Client: Which surface of the ribosome assembly cofactor RimP, from Mycoplasmatota, does this minibinder cover?

The target sequence is MNYKEELKKHFGDMIIDAKLTNEFNQQMLEVTVNVNDLNQVNTWTTLLNEYLESVAWFKDEYGLTVMSKGEKLEYTFDELVDKIGTFIKVKLNKSINKNDTYIGEILEYNPEDILLKWNDHGQFRKIKLSKIDINKIEKYIKF

The starting binder is MKRKRYPIIFEVEDEDGKYLAYVDILMKKGKNAIEKNFKFPGIKKKLKIFVVDDDKIKIEIIK

A model of the two together, with the target as the first chain:
């Protein structure tokens, strides 16, 4: 059975891959979806599980694994234009306000700087970070 | 069959950089430790996950 094509009939191109595996007496349907964050993976797990309960080929003994595609954690500055509203970790070339690292939400993007909302010991503050002062930018996962 | 949900975030670093991947696993509650090899699109290394009891997961990077 081509599990990928069966799922694509219902869910379209959001299904990257699907295969049935067997490890230590547990059969798992492994589905890779075209998403890149935990909330979307959780949503797709629910959608897939609800659908799979309705199909005869998905047996009651099967487990389900839903996986994202891999995504590079590090961003270039220019990539941040598409990341407004997400959380990032920014390492600076030199400390600003005794911090060489800021973690927060991107509020604004400009070609030469960003505005970041960050938590300063329980108090939310905004800081403007210039592109030239930034050493490294990473995706930050807020639980 | 009653299934337990295990949401997992992977952060993996190799010579090409740092990567994130997300997995949500639904399996029978109360299973002994199991090994499951994961290979994610966009990540060159495989990951092995051990479910060692109801609330504990062990992760090993396969070279």
């Amino acid at each position: 059975m081509n599990y990928k094509e069966e799922l694509k009939k219902h869910f379209g191109d959001m299904i990257i891959d699907a295969k049935l595996t067997n490890e230590f007496n547990q059969q798992m349907l492994e589905v890779t979806v075209n998403v890149n964050d935990l909330n979307q993976v959780n949503t797709w797990t629910t959608l897939l599980n609800e659908y799979l309960e309705s199909v005869a080929w998905f047996k009651d003994e099967y487990g389900l694994t839903v996986m994202s595609k891999g995504e590079k954690l590090e961003y270039t500055f220019d990539e941040l234009v598409d990341k407004i509203g997400t959380f990032i970790k920014v390492k600076l070339n030199k400390s600003i306000n005794k911090n060489d690292t800021y973690i927060g939400e991107i509020l604004e993007y400009n070609p030469e700087d960003i505005l970041l909302k960050w938590n300063d010991h329980g108090q939310f503050r905004k800081i403007k970070l210039s592109k030239i002062d930034i050493n490294k930018i990473e995706k930050y996962i807020k639980f | 069959m009653k299934r337990k949900r295990y949401p997992i975030i992977f952060e993996v670093e190799d010579e090409d950089g740092k990567y994130l991947a997300y997995v949500d696993i639904l399996m029978k509650k109360g299973k002994n430790a199991i090994e499951k090899n994961f290979k994610f699109p966009g990540i060159k290394k495989k990951l092995k996950i051990f479910v060692v009891d109801d609330d504990k997961i062990k992760i090993e990077i396969i070279k």

Consultant: It covers an exposed strand edge, the loop that follows and a neighboring helix. The binder's second strand pairs backbone to backbone with target L64, V66, S68, E71 and L73. All structures and outcomes here come from a model's prediction and assessment of the interface, with nothing measured in a lab.

Client: What does L20->I do in that second strand?

Consultant: It ranks higher and becomes the current lead. Both residues pair with target E71 and rest against L73 and I141, though isoleucine gives up K139. Its branched shape may suit a strand, but the contacts alone don't explain the gain.

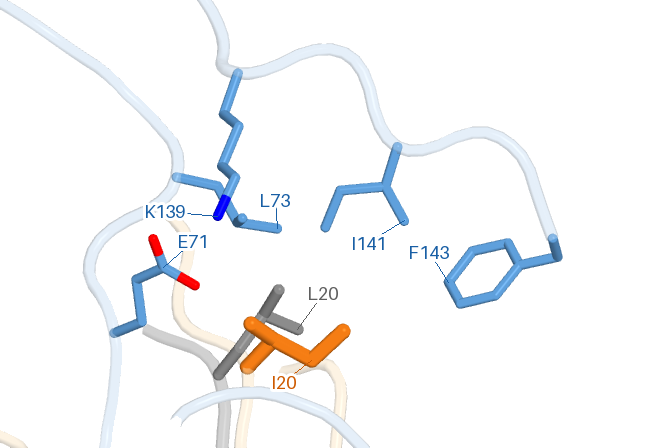
L20->I near target E71, L73, K139 and I141, with the old side chain gray, the new one orange and target residues blue. The close-ups each come from a single predicted structure, whose polar contacts are dashed; the text goes by what most predictions agree on, which may be fewer bonds.

Client: What about adding I9->V, D24->N and I25->T?

Consultant: That variant ranks lower and is dropped. In the binder's first strand, position 9 shifts from target L38 to F143. N24 adds a hydrogen bond to target N42, while T25 trades contact with target F24 for a hydrogen bond to T65. Lost nonpolar packing may outweigh the new bonds.

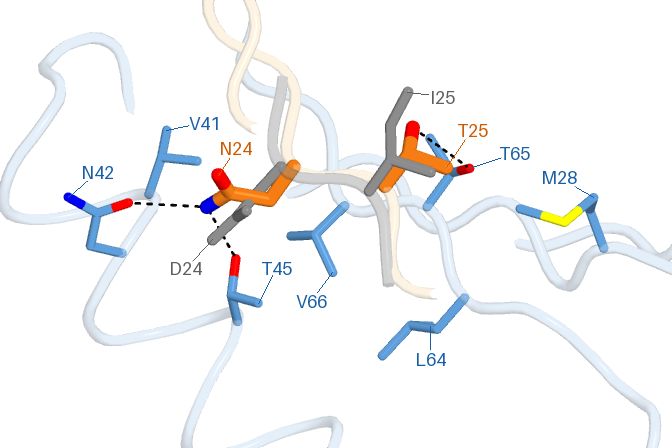
D24->N and I25->T near target N42, T45, T65 and V66.

Client: And E13->M with K39->R?

Consultant: Binding is less likely, by the model, so the current lead stays. Binder position 13 loses its faint contact with target K136, and loop position 39 only grazes target M67 either way. Removing a negative charge near a lysine might matter, but the evidence is thin.

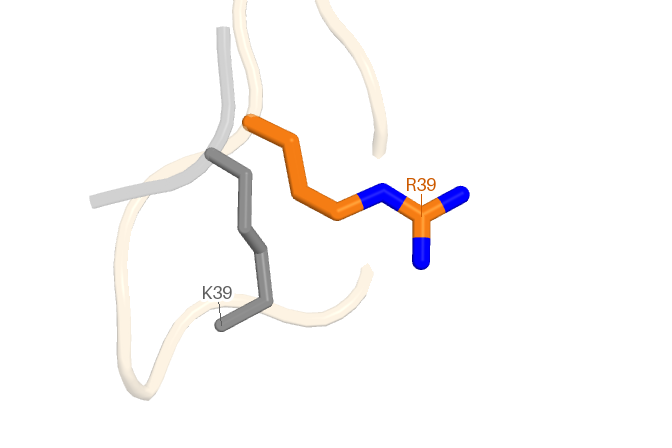
K39->R, with no target residue close enough to be drawn.

Client: How do I20->V and V23->F fare?

Consultant: They are expected to make a weaker binder and aren't kept. V20 still meets target L73 and I141, and F23 still meets M67, but binder P41 leaves target T32. The shorter side chain at 20 or the bulkier one at 23 could be responsible.

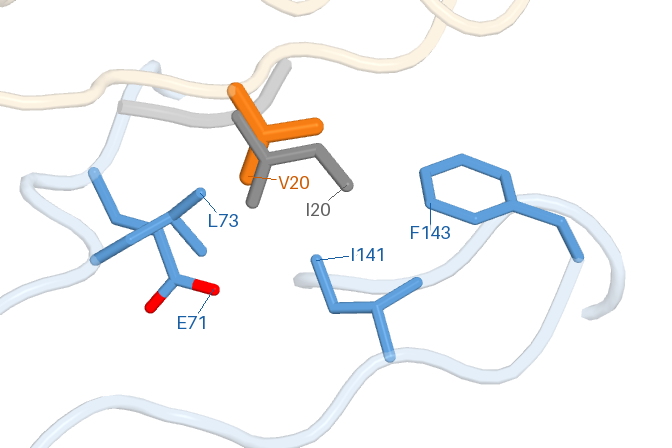
I20->V near target E71, L73, I141 and F143.

Client: What happens with I25->L, L26->N and E35->R?

Consultant: The variant ranks about the same, leaving the current lead in place. Binder position 25 moves from target F24 to T65. N26 loses target N49 but keeps its pairing with L64 and adds a hydrogen bond to that backbone. Position 35 stays peripheral. These exchanges may cancel out.

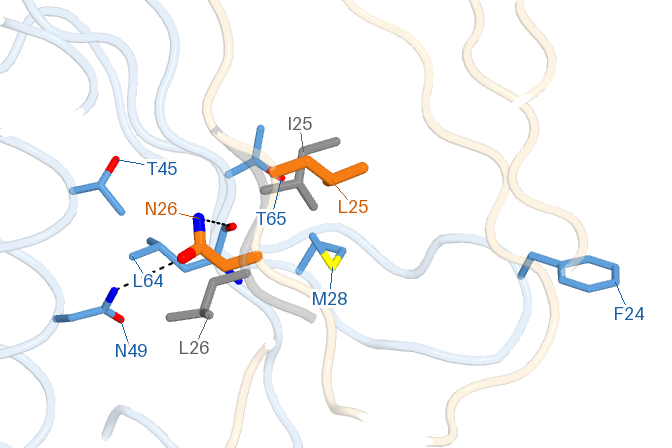
L26->N and I25->L near target F24, N49, L64 and T65.

Client: What about V23->A and N37->E?

Consultant: This variant is more likely to bind, by the model, and becomes the current lead. Where valine pressed against target M67, alanine only brushes V41, V66 and M67, and binder I20 now also leans on target E71. Position 37 has no lasting contact before or after. A small residue may let the strand settle, though neither mutation is tested alone.

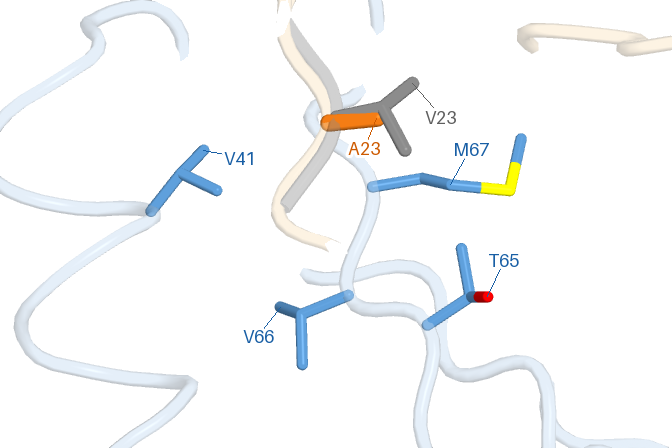
V23->A near target V41, T65, V66 and M67.

Client: And I20->L together with K36->R?

Consultant: It ranks lower and is set aside. L20 loses side-chain contact with target E71 and F143. In the third strand, R36 keeps the salt bridge to target E30 and reaches T21 and M28, but gives up F24 and the bridge to E23. Either change could be the cost.

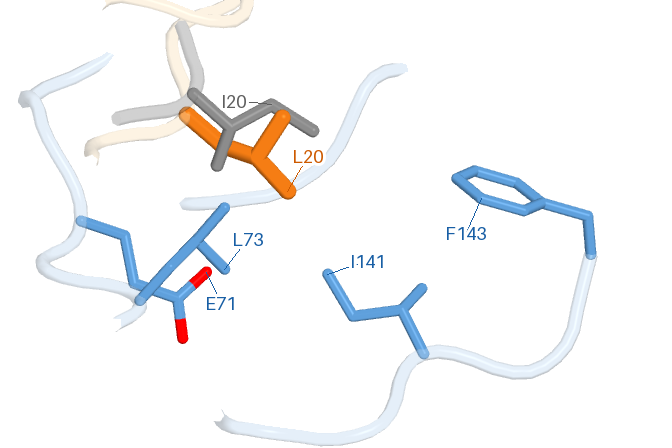
I20->L near target E71, L73, I141 and F143.

Client: How about E11->P, I20->L and D54->G?

Consultant: A far weaker binder is expected, so none is retained. Position 11 moves from skimming target L73 to lying against F143, which L20 no longer reaches. Binder Y22 loses part of its hold on target S68, and position 54 stays off the interface. Proline lacks a backbone NH and may distort the first strand.

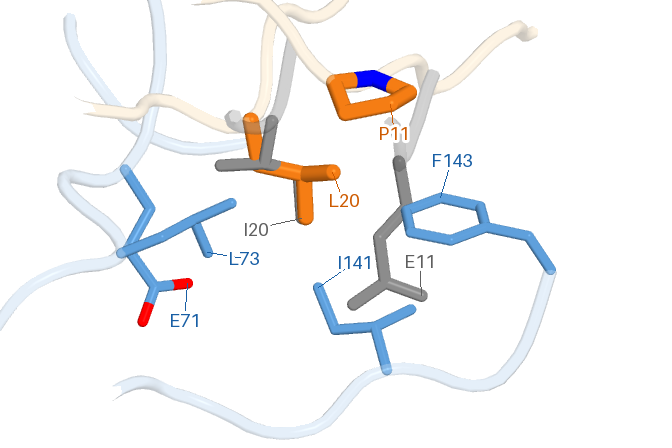
I20->L and E11->P near target E71, L73, I141 and F143.

Client: What does Y22->K do alone?

Consultant: It is less likely to bind, by the model, so tyrosine stays. Lysine preserves the backbone bonds to target S68 and still touches L38 and V41, but loses the ring's packing against N36, D37 and S68. A broad aromatic group probably fills this site better than a flexible chain.

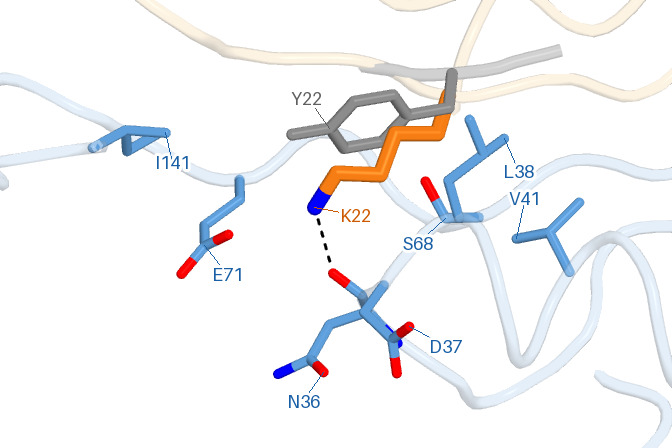
Y22->K near target N36, D37, L38, V41 and S68.

Client: And K28->R, I49->L and I59->V?

Consultant: Together they rank higher and form the current lead. In a binder loop, R28 keeps its backbone bond to target Q26 and adds a hydrogen bond to the E61 backbone. L49, in the fourth strand, newly reaches target F24, while position 59 has no persistent contact. Either new interaction might help.

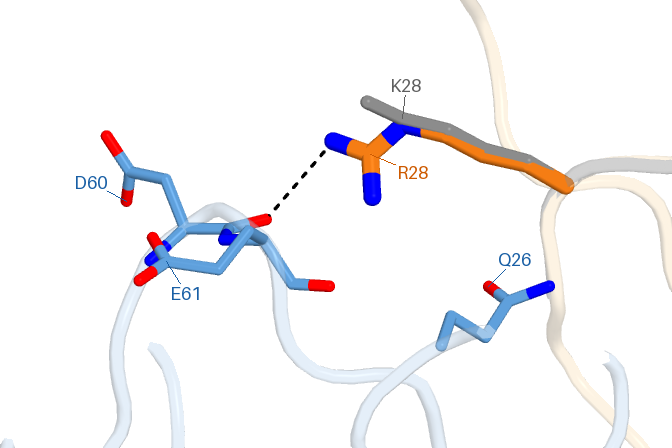
K28->R near target Q26, D60 and E61.

Client: What follows from A21->P with R28->K?

Consultant: The variant ranks far lower and is discarded. Position 21 only skims target S68 and G70 either way. K28 exchanges target Q26 and E61 for the D60 backbone, and binder I25 and M27 both leave target F24. A proline within the pairing strand is a plausible cause, but it isn't isolated.

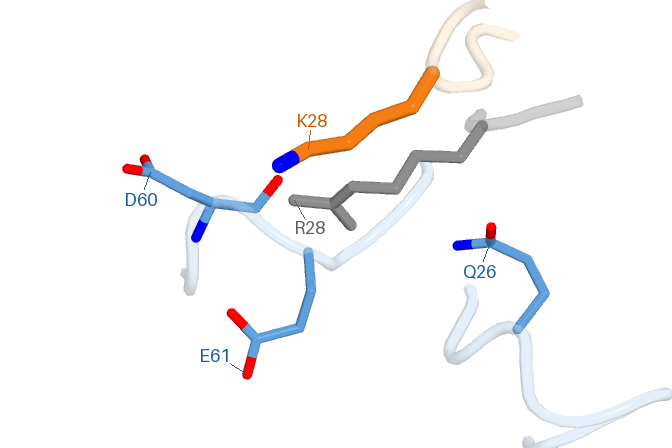
R28->K near target Q26, D60 and E61.

Client: What about I20->F, E35->Y, K36->I and F40->Y?

Consultant: That is expected to be a weaker binder, and the current lead stands. F20 adds target K139 and Y35 settles against E23 and F24. However, I36 cannot form the salt bridge to target E30, Y40 leaves M67 for I16, T32 and K69, and binder Y22 loses some contact with target S68. The new packing apparently fails to cover those losses.

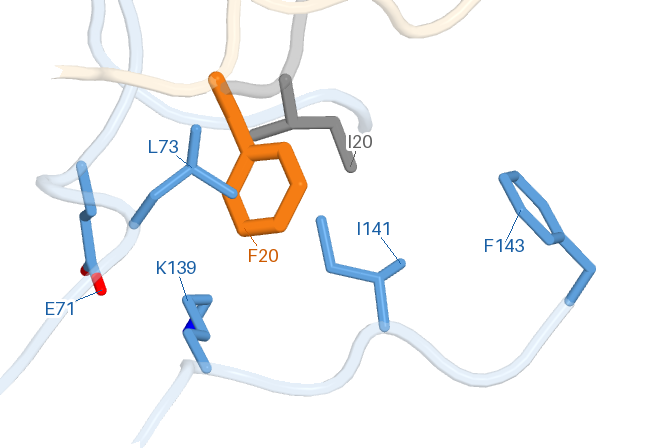
I20->F near target E71, L73, K139, I141 and F143.

Client: And D16->W, G17->E, E35->N and G42->Y?

Consultant: By the model, this variant is far less likely to bind, and it is dropped. It cannot be placed reliably on the target, so its contacts are unknown. Previously, binder D16, G17 and E35 made only glancing contacts, while G42 bonded to the backbone of target K69. Replacing glycines may disallow backbone shapes the binder needs.

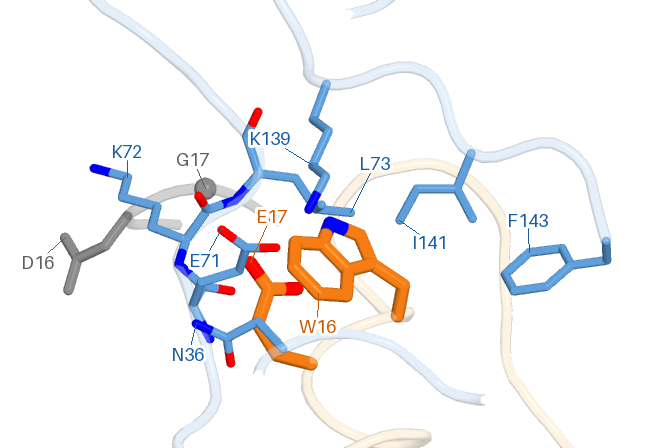
D16->W and G17->E, laid onto the earlier design's pose, near target E71, K72 and L73.

Client: How do Y22->A, K36->R and F38->M compare?

Consultant: They rank lower and aren't carried forward. A22 keeps its backbone bonds but loses packing with target N36, D37 and S68. R36 loses the bridge to target E30, while M38 keeps M67 and adds T65. This fits a preference for the ring at 22, though the other mutations may contribute.

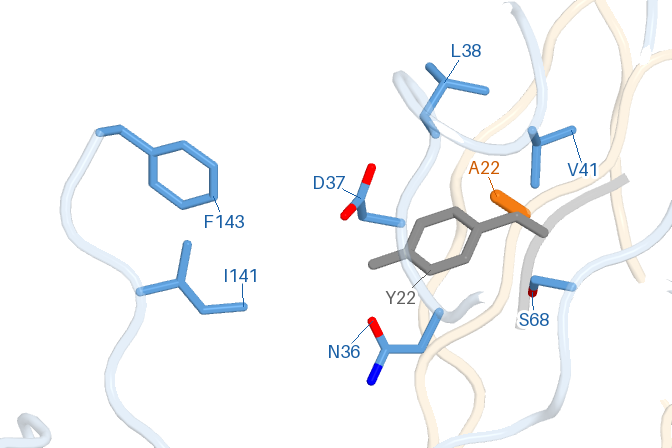
Y22->A near target N36, D37, L38, V41 and S68.

Client: What about D24->N, R28->K, K31->I and V51->K?

Consultant: This variant is expected to be a stronger binder and becomes the current lead. N24 hydrogen-bonds to target N42 as well as T45, and K28 trades Q26 and E61 for a salt bridge and hydrogen bond with D60. Binder Y22 gains target F143, while binder R5 loses its bonds to N42 and T46. Neither I31 nor K51 holds a target contact. Both D24->N and R28->K also appear in lower-ranking variants, so the credit belongs to the combination.

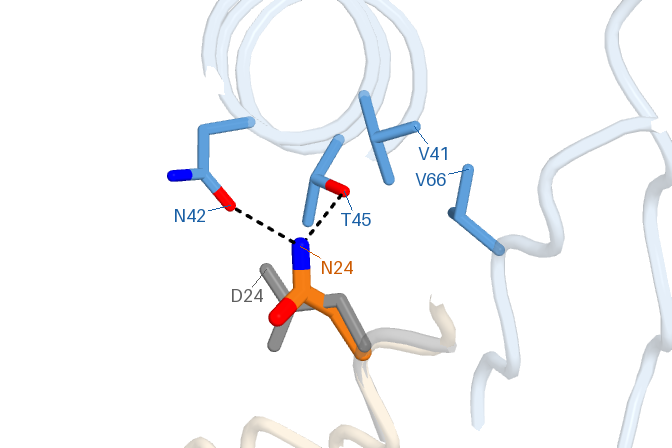
D24->N near target V41, N42, T45 and V66.

Client: What does F40->Y do by itself?

Consultant: It ranks far lower, so phenylalanine stays. The ring leaves target M67 and merely grazes S68 and G70, and binder G42 loses its backbone bond with target K69. The added hydroxyl may be poorly accommodated beside methionine, displacing this binder loop.

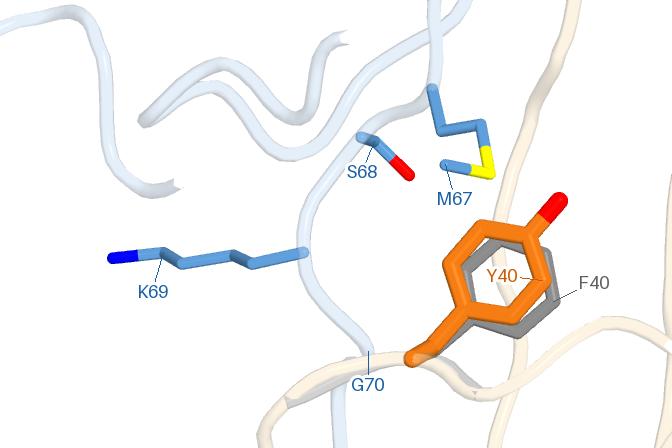
F40->Y near target M67, S68, K69 and G70.

Client: And I20->L by itself?

Consultant: Binding is less likely, by the model, and isoleucine is kept. Leucine retains target L73 and I141 but loses packing with E71 and F143. Binder K18 also loses its salt bridge to target E138, Y22 its contact with F143, and G42 its bond to K69. Isoleucine's shape seems to help position its neighbors.

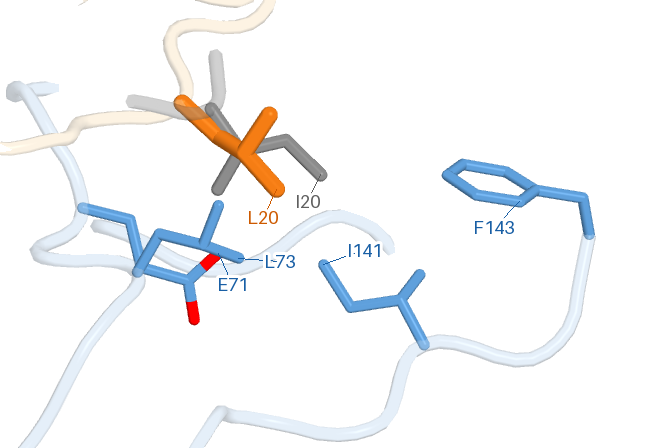
I20->L beside target E71, L73, I141 and F143.

Client: Which design is best overall?

Consultant: The current lead, which ranks far higher than the start and has a confidently predicted interface. It carries L20->I, V23->A, D24->N, K31->I, N37->E, I49->L, V51->K and I59->V, with lysine restored at 28.

Its sequence is MKRKRYPIIFEVEDEDGKYIAYANILMKKGINAIEKEFKFPGIKKKLKLFKVDDDKIKVEIIK

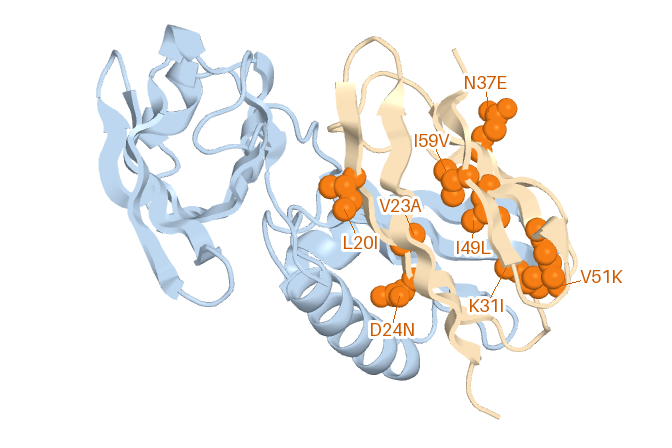
The whole final complex, with the target pale blue, the binder pale orange and side chains that differ from the start as orange spheres.

Client: So what does this target want from a binder?

Consultant: The predictions favor a continuous strand pairing through binder positions 18, 20, 22, 24 and 26. The clearest preferences come from single mutations: isoleucine at 20 against target L73, I141 and F143, tyrosine at 22 against N36, D37, L38 and V41, and phenylalanine at 40 against M67.

With less certainty, because the mutations come in groups, they favor a small residue at 23, a hydrogen-bonding side chain at 24 facing target N42 and T45, a basic residue at 28 near target D60 and E61, and lysine at 36 beside target E30.

They disfavor leucine at 20, removing the ring at 22 and adding a hydroxyl at 40. Prolines in the strands and replacement of the glycines at 17 and 42 also look risky, although those changes appear only alongside others.